A helical protein surface poses a mixed chemical problem: its nonpolar side chains need cover from water, while the charged and polar groups beside them need partners to replace any water they lose. Here the target is a LuxR family regulatory protein from Fodinibius, and the binder is a nanobody. No binding measurements enter this account, and every structure and outcome is a prediction.

Target sequence: MDREQKSSNQPSEKYTQALLKLSSREGEVLKLIIEDKTTSEIANDLHLSVRTIENHRYRICKKLNLRGRGALKRWIENVKSSTS

Starting nanobody: QVQLQESGGGLVQAGGSLRLSCAASGHPLYVYTVGWFRQAPGKEREFVGAIEILGSSTSYADSVKDRFTISRDNAKNTVYLEMNNLKPEDTAVYYCAAAYPLRKGRRDSSAYAYWGQGTQVTVSS

The two are predicted to dock like this:
């Protein structure tokens, strides 16, 4: 059975679609960003350098086709606004 | 869409153990919150436990805490429910379900979009 009318474009579904495009490590980084962790906190949590986390952030943006200042932040805000 | 199939149910004596499997096709399970629910005859479906995306954390109903463990095998696209020290009160049909991440109320079955068919667990005294 099909879901309700708008399910395929809902913000929480966009998060699932994003995870499908990312590597496992990129998915972990994105999750921590959504949980409001800083780059330093993510590096510490994952036992990686800050430079490595910055490289993952860049690749996440490329894979999600997020261009321009603030695009990732806006994408994250959209995804989080769907939670109820 | 993701499709879910439970297996591993059966008859077991009290104090025994069983391991249920929730195998998925269509999408990797690690992109969803995966929950286990159970329903005994004449009762409402109740939350058993859940594992969050990427295997990041687990949570359990108080009645099964410390006896049940949820784990994930991404290579097999499968989530497991390991049930130890089973009691007759654990007798039920067990369902796995998948929810989109960040859904609130993941202890509530209404938060879950995809469901398996269920597998029967019977614990004899």
């Amino acid at each position: 059975m099909d879901r309700e009318q708008k399910s395929s474009n809902q913000p929480s579904e966009k998060y699932t679609q994003a995870l499908l495009k990312l590597s496992s490590r990129e998915g972990e980084v994105l999750k921590l960003i959504i949980e409001d962790k800083t780059t330093s906190e993510i590096a510490n949590d994952l036992h990686l350098s800050v430079r490595t986390i910055e490289n993952h952030r860049y690749r996440i943006c490329k894979k999600l086709n997020l261009r321009g200042r603030g695009a990732l932040k806006r994408w994250i805000e959209n995804v989080k606004s769907s939670t109820s | 869409q993701v499709q879910l199939q439970e297996s591993g149910g059966g008859l077991v004596q009290a104090g025994g153990s069983l391991r249920l499997s929730c195998a998925a096709s269509g999408h990797p399970l690690y992109v969803y919150t995966v929950g286990w629910f159970r329903q005994a005859p004449g009762k409402e479906r109740e939350f058993v436990g859940a594992i969050e995306i990427l295997g990041s954390s687990t949570s359990y109903a108080d009645s099964v805490k410390d006896r049940f463990t949820i784990s994930r095998d991404n290579a097999k696209n499968t989530v497991y429910l390991e049930m130890n020290n089973l009691k007759p009160e654990d007798t039920a049909v067990y369902y796995c379900a998948a929810a989109y991440p960040l859904r609130k109320g993941r202890r509530d079955s209404s938060a879950y979009a995809y469901w398996g068919q269920g597998t029967q667990v019977t614990v004899s005294s």

Residues are numbered sequentially along each chain, without an antibody numbering scheme. At the start, the binder's CDR1 loop rests on target Thr16, Leu19 and Leu20. CDR2 covers target Tyr15, Gly27, Glu28 and Lys31, while CDR3 reaches from target Ser12 to the C-terminal region around Thr83. Each trial makes replacements in the binder and is compared with the template, the best design so far.

## Trial 1

V31F, Y100R and L102N together are predicted to be severely damaging. In the template, binder Val31 touches target Thr16, Leu19 and Leu20, Tyr100 lies against target Ser12, Glu13 and Thr16, and Leu102 fills a patch around target Tyr15 and Val79. The variant has no reliable pose. Added bulk or lost nonpolar cover could be responsible, but the replacements cannot be separated.

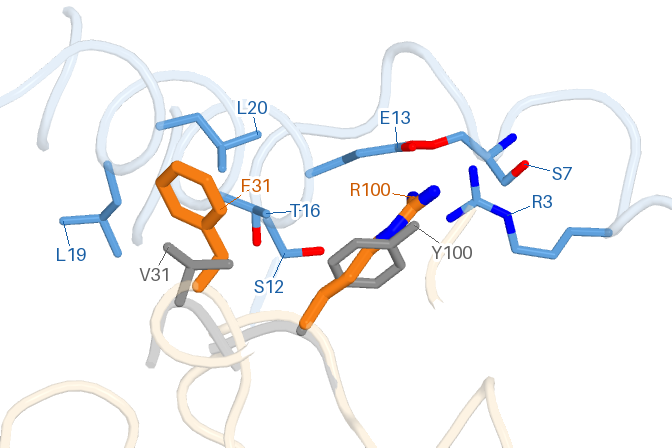
V31F and Y100R overlaid on the template's pose near target Glu13, Thr16 and Leu20, with old side chains gray, new ones orange and target residues blue. The close-ups each come from a single predicted structure, whose polar contacts are dashed; some don't hold up in repeat predictions, and the text doesn't count them.

## Trial 2

With I53S and Y100K, predicted affinity increases. In CDR2, Ile53 packed against target Tyr15 and Lys31, whereas Ser53 makes a backbone hydrogen bond to Lys31. In CDR3, Lys100 replaces aromatic packing with a salt bridge to target Glu13, a natural partner for its positive charge.

The pose also shifts. Binder Tyr30 now meets target Ser23 and Ser24 and hydrogen-bonds to the backbone of Leu22, while Val31 leaves target Thr16 and Leu102 leaves target Ile34 and Val79. Neither replacement can take sole credit, and both enter the template.

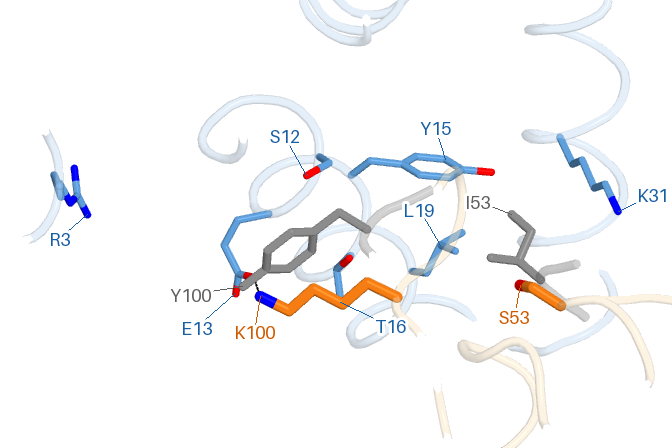
Y100K and I53S with target Glu13, Tyr15 and Lys31.

## Trial 3

The pair P101N and L102A scores far below the template. Binder Pro101 had covered target Tyr15, Thr16 and Leu19, with Leu102 against target Tyr15 and Thr83. No dependable pose remains. Removing proline's rigidity and trimming leucine plausibly leaves CDR3 looser and the target's aromatic ring exposed.

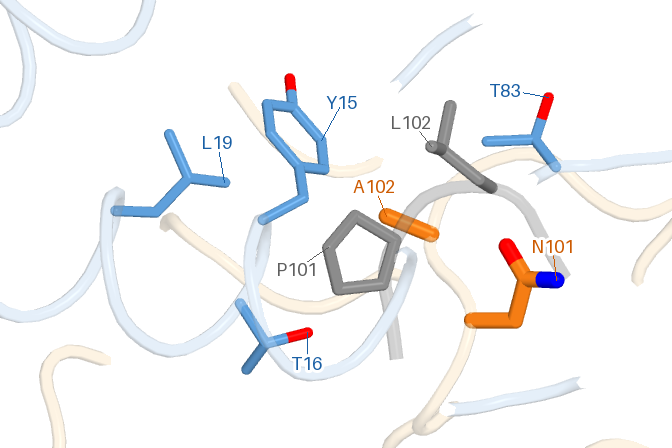
P101N and L102A overlaid on the template's pose beside target Tyr15, Leu19 and Thr83.

## Trial 4

L54S with K100R is expected to give a weaker binder. Arg100 keeps the salt bridge to target Glu13 and adds contact with Ser12. Binder Leu54, however, spanned target Leu19, Gly27 and Lys31, and Ser54 reaches only Gly27. That lost packing is the likelier cause, although neither replacement is tested alone.

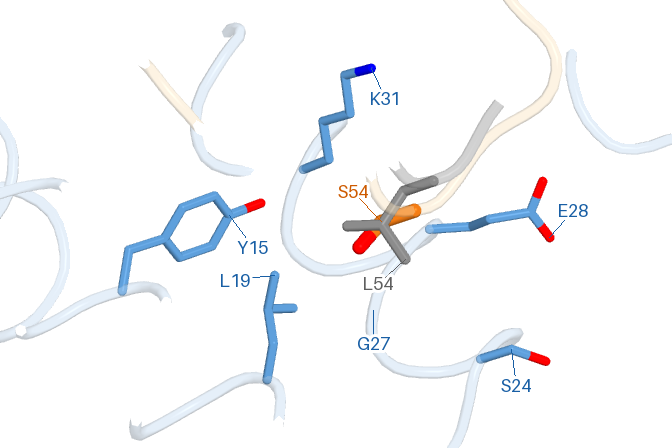
L54S beside target Leu19, Gly27 and Lys31.

## Trial 5

Y30H, in CDR1, is predicted to be damaging. Tyr30 hydrogen-bonds to the target backbone at Leu22 and Ser24 and packs against Ser23 and Ser24. His30 keeps only the Ser24 packing, and binder Val31 slips off target Leu20. Histidine probably lacks the reach of tyrosine's hydroxyl-tipped ring.

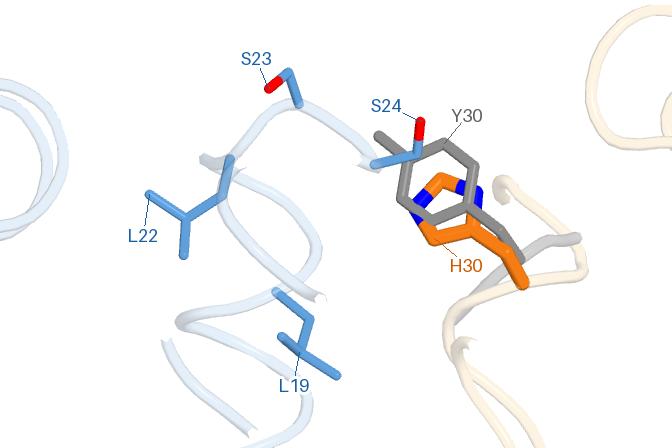
Y30H beside target Leu22, Ser23 and Ser24.

## Trial 6

L54V alone scores below the template. Binder Leu54 rests on target Leu19, Gly27 and Lys31, but the valine variant cannot be placed with confidence. Valine is shorter and branches nearer the backbone, which may fit less well in this template, though no reliable contacts confirm it.

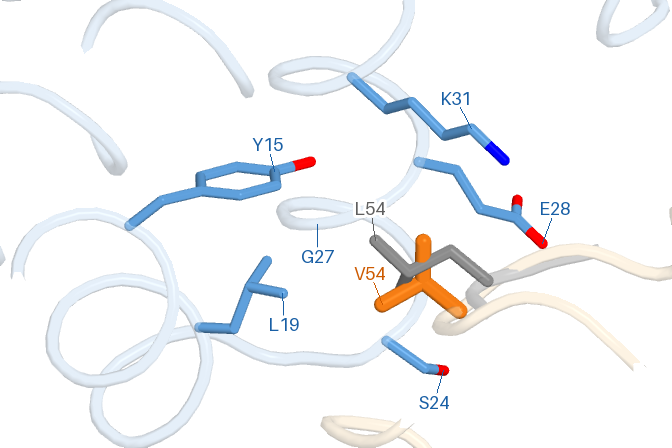
L54V among target Leu19, Gly27 and Lys31.

## Trial 7

T33D, L54V and A99R are jointly predicted to be advantageous. Val54 keeps leucine's partners and adds target Glu28. Binder Glu52 gains a salt bridge to target Lys31, though it also approaches the like-charged Glu35. Binder Val31 regains target Thr16, while Pro101 loses target Thr16 and Leu19.

Positions 33 in CDR1 and 99 in CDR3 make no lasting target contact before or after. Since L54V alone scored lower, one or both presumably act indirectly, perhaps by shaping the loops. All three replacements are carried forward.

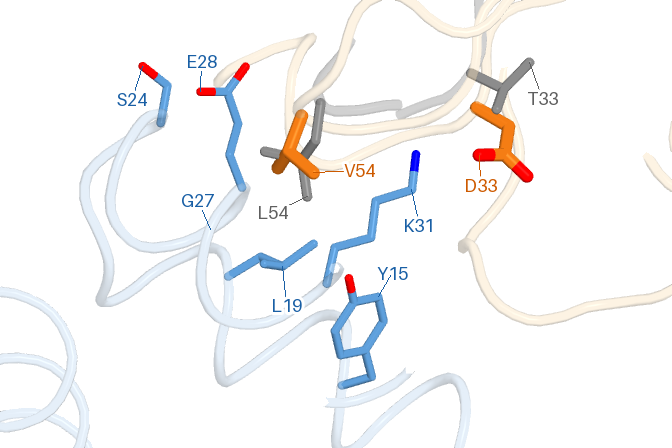
L54V and T33D, with target Leu19, Gly27, Glu28 and Lys31.

## Trial 8

Predicted affinity decreases sharply with G55Y, S57R and L102M. Binder Gly55 grazed target Glu28 and Lys31, Ser57 had no stable contact, and Leu102 met target Tyr15 and Thr83. The new pose is uncertain. Tyrosine may crowd the CDR2 turn, and arginine may repel target Lys31, but neither effect is isolated.

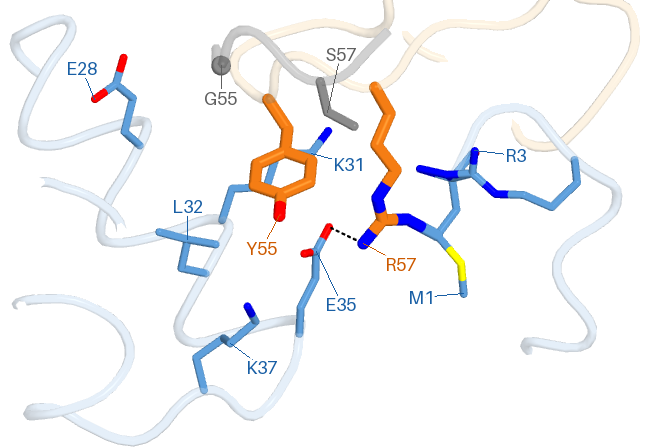
G55Y and S57R near target Glu28, Lys31 and Glu35.

## Trial 9

V54L, K100L and R103S are expected to make a much weaker binder. No convincing pose emerges to replace Val54's packing around target Gly27, Lys100's salt bridge to target Glu13 or Arg103's contact with target Ser12. Leucine served at position 54 in earlier templates, so suspicion falls more on removing positive charge from CDR3.

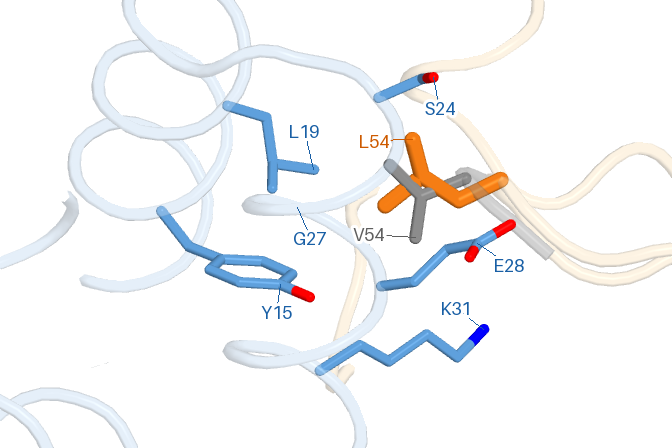
V54L beside target Leu19, Gly27, Glu28 and Lys31.

## Trial 10

E52R and G55D, both in CDR2, score far below the template. Binder Glu52 paired with target Lys31, and Gly55 lay at the edge of target Glu28. The variant has no trustworthy pose, but each replacement would put a charge near one of the same sign, making repulsion a reasonable inference.

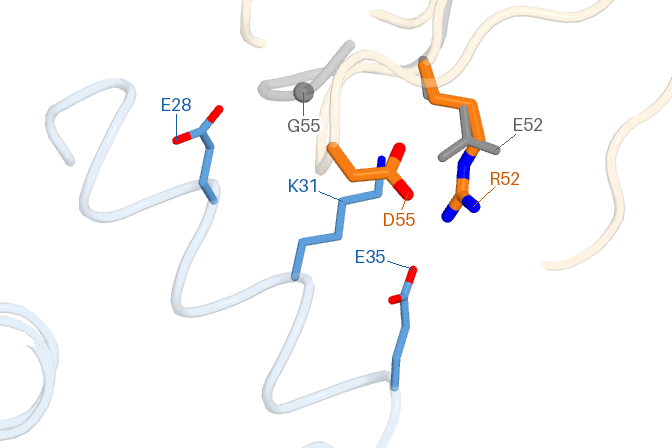
E52R and G55D overlaid on the template's pose near target Glu28, Lys31 and Glu35.

## Trial 11

Combining Y30N with P101I is predicted to be strongly damaging. Binder Tyr30 hydrogen-bonded to the backbone of target Leu22, while Pro101 packed against target Tyr15 and made a backbone hydrogen bond to Ser12. The variant's placement is unresolved. Asparagine's short reach and the loss of proline's constraint could each contribute.

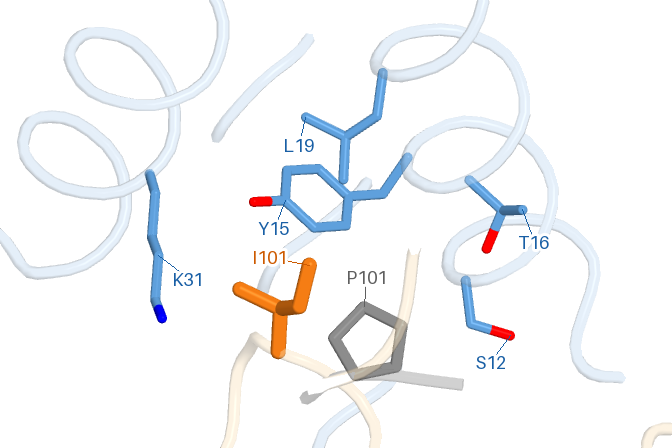
P101I beside target Ser12, Tyr15 and Leu19.

## Trial 12

S57D with D108R scores above the template. Ser57 had no lasting partner, whereas Asp57 forms a salt bridge to target Lys31, despite the nearby target Glu35. Position 108 in CDR3 has no steady target contact as either residue. Binder Asn74, in the framework, now touches target Ser24, and Leu102 reaches target Ser12. The added salt bridge is the most direct explanation, though an indirect effect of Arg108 remains possible. Both replacements join the template.

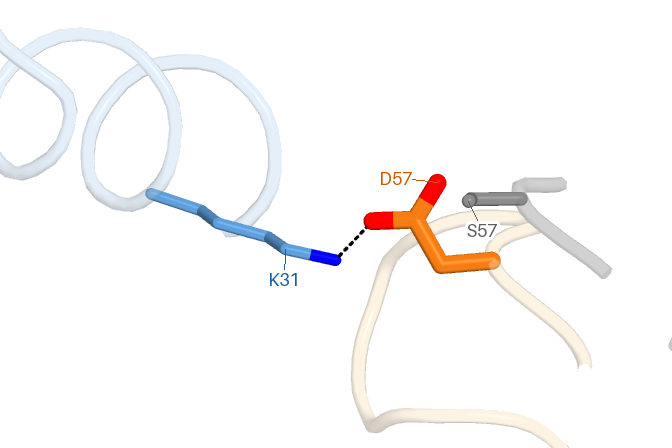
S57D beside target Lys31.

## Trial 13

With V54L, P101R and L102K, predicted affinity decreases greatly. Binder Val54 had packed around target Gly27, and Pro101 and Leu102 had both met target Ser12 and Tyr15. No credible pose is found. Long, charged side chains seem poor substitutes for compact cover over Tyr15, but V54L may share the blame.

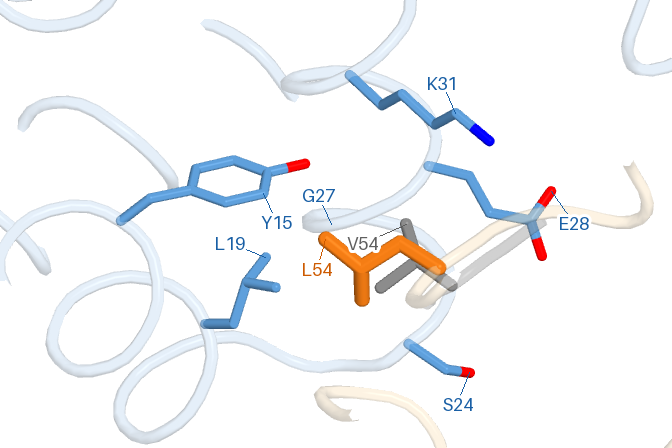
V54L overlaid on the template's pose near target Leu19, Gly27 and Lys31.

## Trial 14

L29A is expected to give a stronger binder. Neither leucine nor alanine at this CDR1 position holds a contact with the target. Elsewhere, binder Asn74 exchanges packing against target Ser24 for a hydrogen bond to it. The smaller side chain may let the loop and framework settle differently, although the contacts do not show how. Ala29 is carried forward.

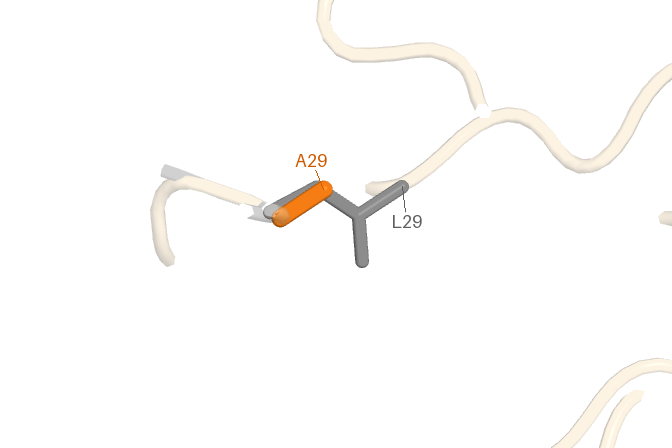
L29A, with no target residue close enough to be drawn.

## Trial 15

L102I and K104H, both in CDR3, are predicted to be damaging. Leu102 packed against target Ser12, Tyr15 and Thr83, while Ile102 only brushes Ser12. His104 loses lysine's faint contact with target Ser84. Binder Pro101 and Arg103 also lose their hydrogen bonds to target Ser12, and Val54 leaves target Leu19. Isoleucine's different branching may unsettle the loop, though its effect is not isolated.

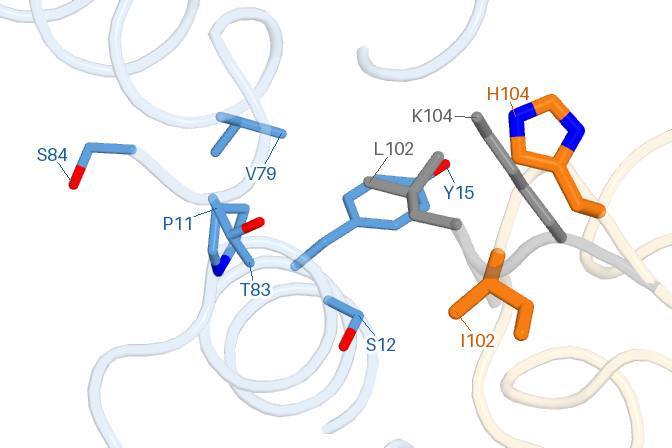
L102I and K104H near target Ser12, Tyr15, Thr83 and Ser84.

## Trial 16

L102P scores below the template. Pro102 still meets target Tyr15 and Thr83 but no longer Ser12, which also loses its hydrogen bonds with binder Pro101 and Arg103 and its packing against Arg103. Proline restricts the backbone and has no amide hydrogen, so it probably disturbs the loop geometry that serves Ser12.

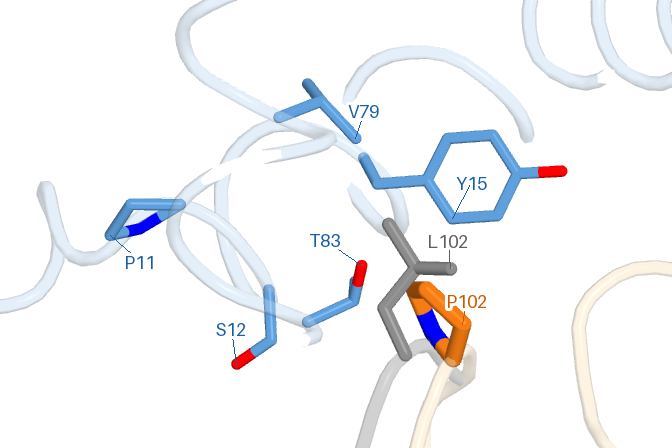
L102P beside target Ser12, Tyr15 and Thr83.

## Trial 17

V54Y is predicted to be severely damaging. Binder Val54 nestles among target Leu19, Gly27, Glu28 and Lys31 and makes a backbone hydrogen bond to Lys31. With tyrosine there is no reliable pose. The hollow over Gly27 has accommodated valine and leucine, and is probably too small for an aromatic ring.

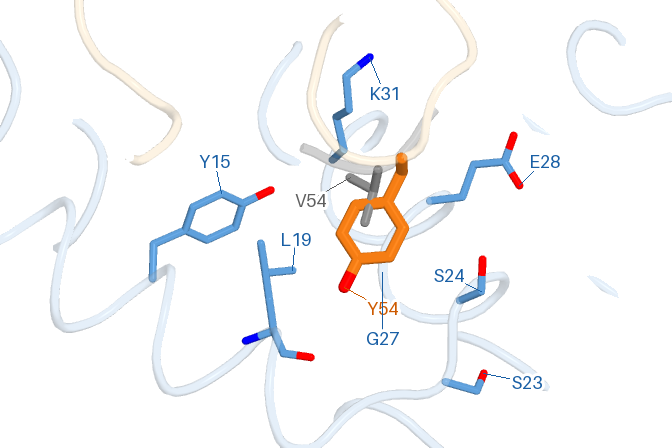
V54Y among target Leu19, Gly27, Glu28 and Lys31.

## Trial 18

Y30N, V31D and R103W together score far below the template. Binder Tyr30 engaged target Leu22 to Ser24, Val31 covered target Leu19 and Leu20, and Arg103 hydrogen-bonded to target Ser12. The variant cannot be positioned reliably. A carboxylate against leucines is likely to be costly, and the other replacements may disrupt polar contacts.

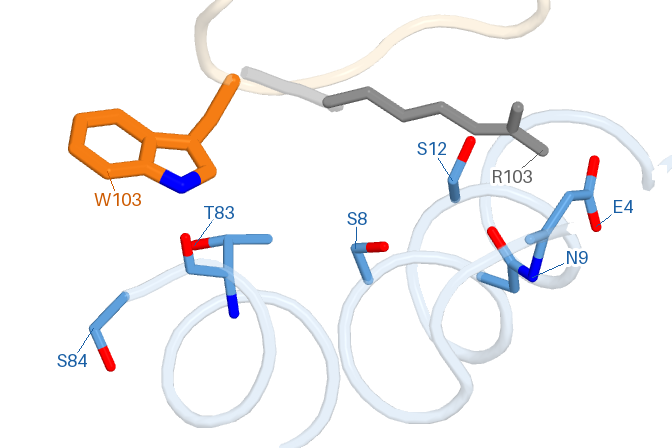
R103W overlaid on the template's pose near target Asn9, Ser12 and Thr83.

## Trial 19

Predicted affinity decreases with P101F, L102R and A113M. Phe101 keeps proline's contact with target Tyr15 but loses the backbone hydrogen bond to Ser12. Arg102 retains none of leucine's packing, and binder Arg103 moves from target Ser12 to Thr83. Position 113 in CDR3 has no lasting target contact either way. Weaker engagement of Ser12 and Tyr15 probably explains the result.

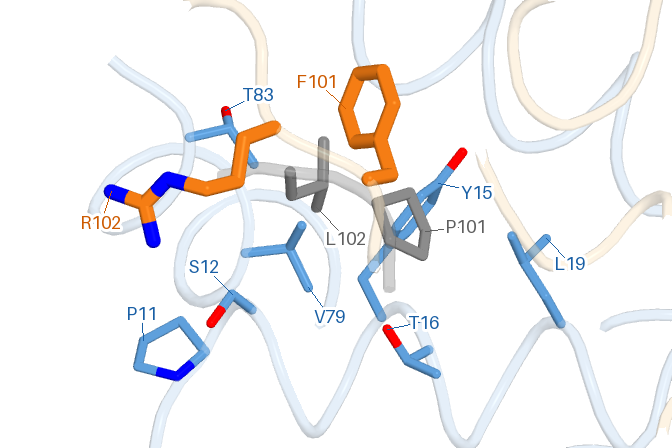
P101F and L102R near target Ser12, Tyr15 and Thr83.

## What the target favors

The best design is the template from trial 14, carrying L29A, T33D, I53S, L54V, S57D, A99R, Y100K and D108R. It scores far above the starting nanobody, and its interface is predicted with confidence.

Final sequence: QVQLQESGGGLVQAGGSLRLSCAASGHPAYVYDVGWFRQAPGKEREFVGAIESVGSDTSYADSVKDRFTISRDNAKNTVYLEMNNLKPEDTAVYYCAARKPLRKGRRRSSAYAYWGQGTQVTVSS

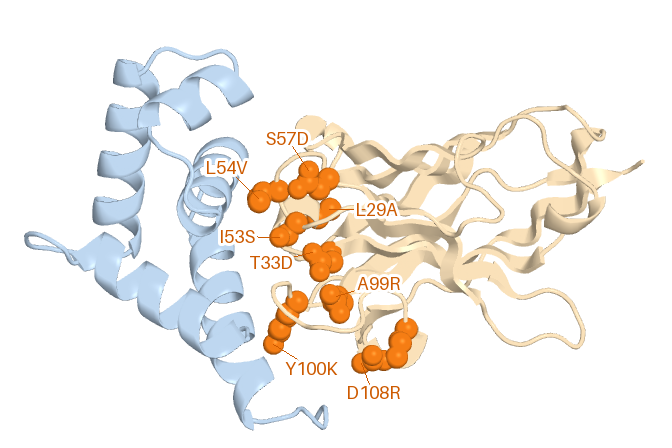
The final complex, with the target pale blue, the binder pale orange and side chains that differ from the start as orange spheres.

The predictions favor compact nonpolar side chains over the target's hydrophobic patches. Binder Val31 covers target Leu19 and Leu20, helped at Leu20 by His27. Val54 fits over target Gly27, and Pro101 and Leu102 cover target Tyr15 while the same loop, with Arg103, engages Ser12.

Around this packing, they favor matched polar partners: a positive residue at binder position 100 for target Glu13, and acidic residues at 52 and 57 for target Lys31. Binder Tyr30 reaches the backbone of target Leu22, Asn74 hydrogen-bonds to target Ser24, and Ser53, Val54 and Gly55 make backbone hydrogen bonds to target Lys31 or Glu28.

The predictions disfavor a shorter side chain at binder position 30, an aromatic ring at 54 and proline at 102. Less certainly, because the evidence comes from combined replacements, they argue against serine at 54, any tested substitute for Pro101 or Leu102, and like charges facing target Glu28 or Lys31. Positions without direct contact also deserve attention, as Ala29 and the context dependence of Val54 suggest.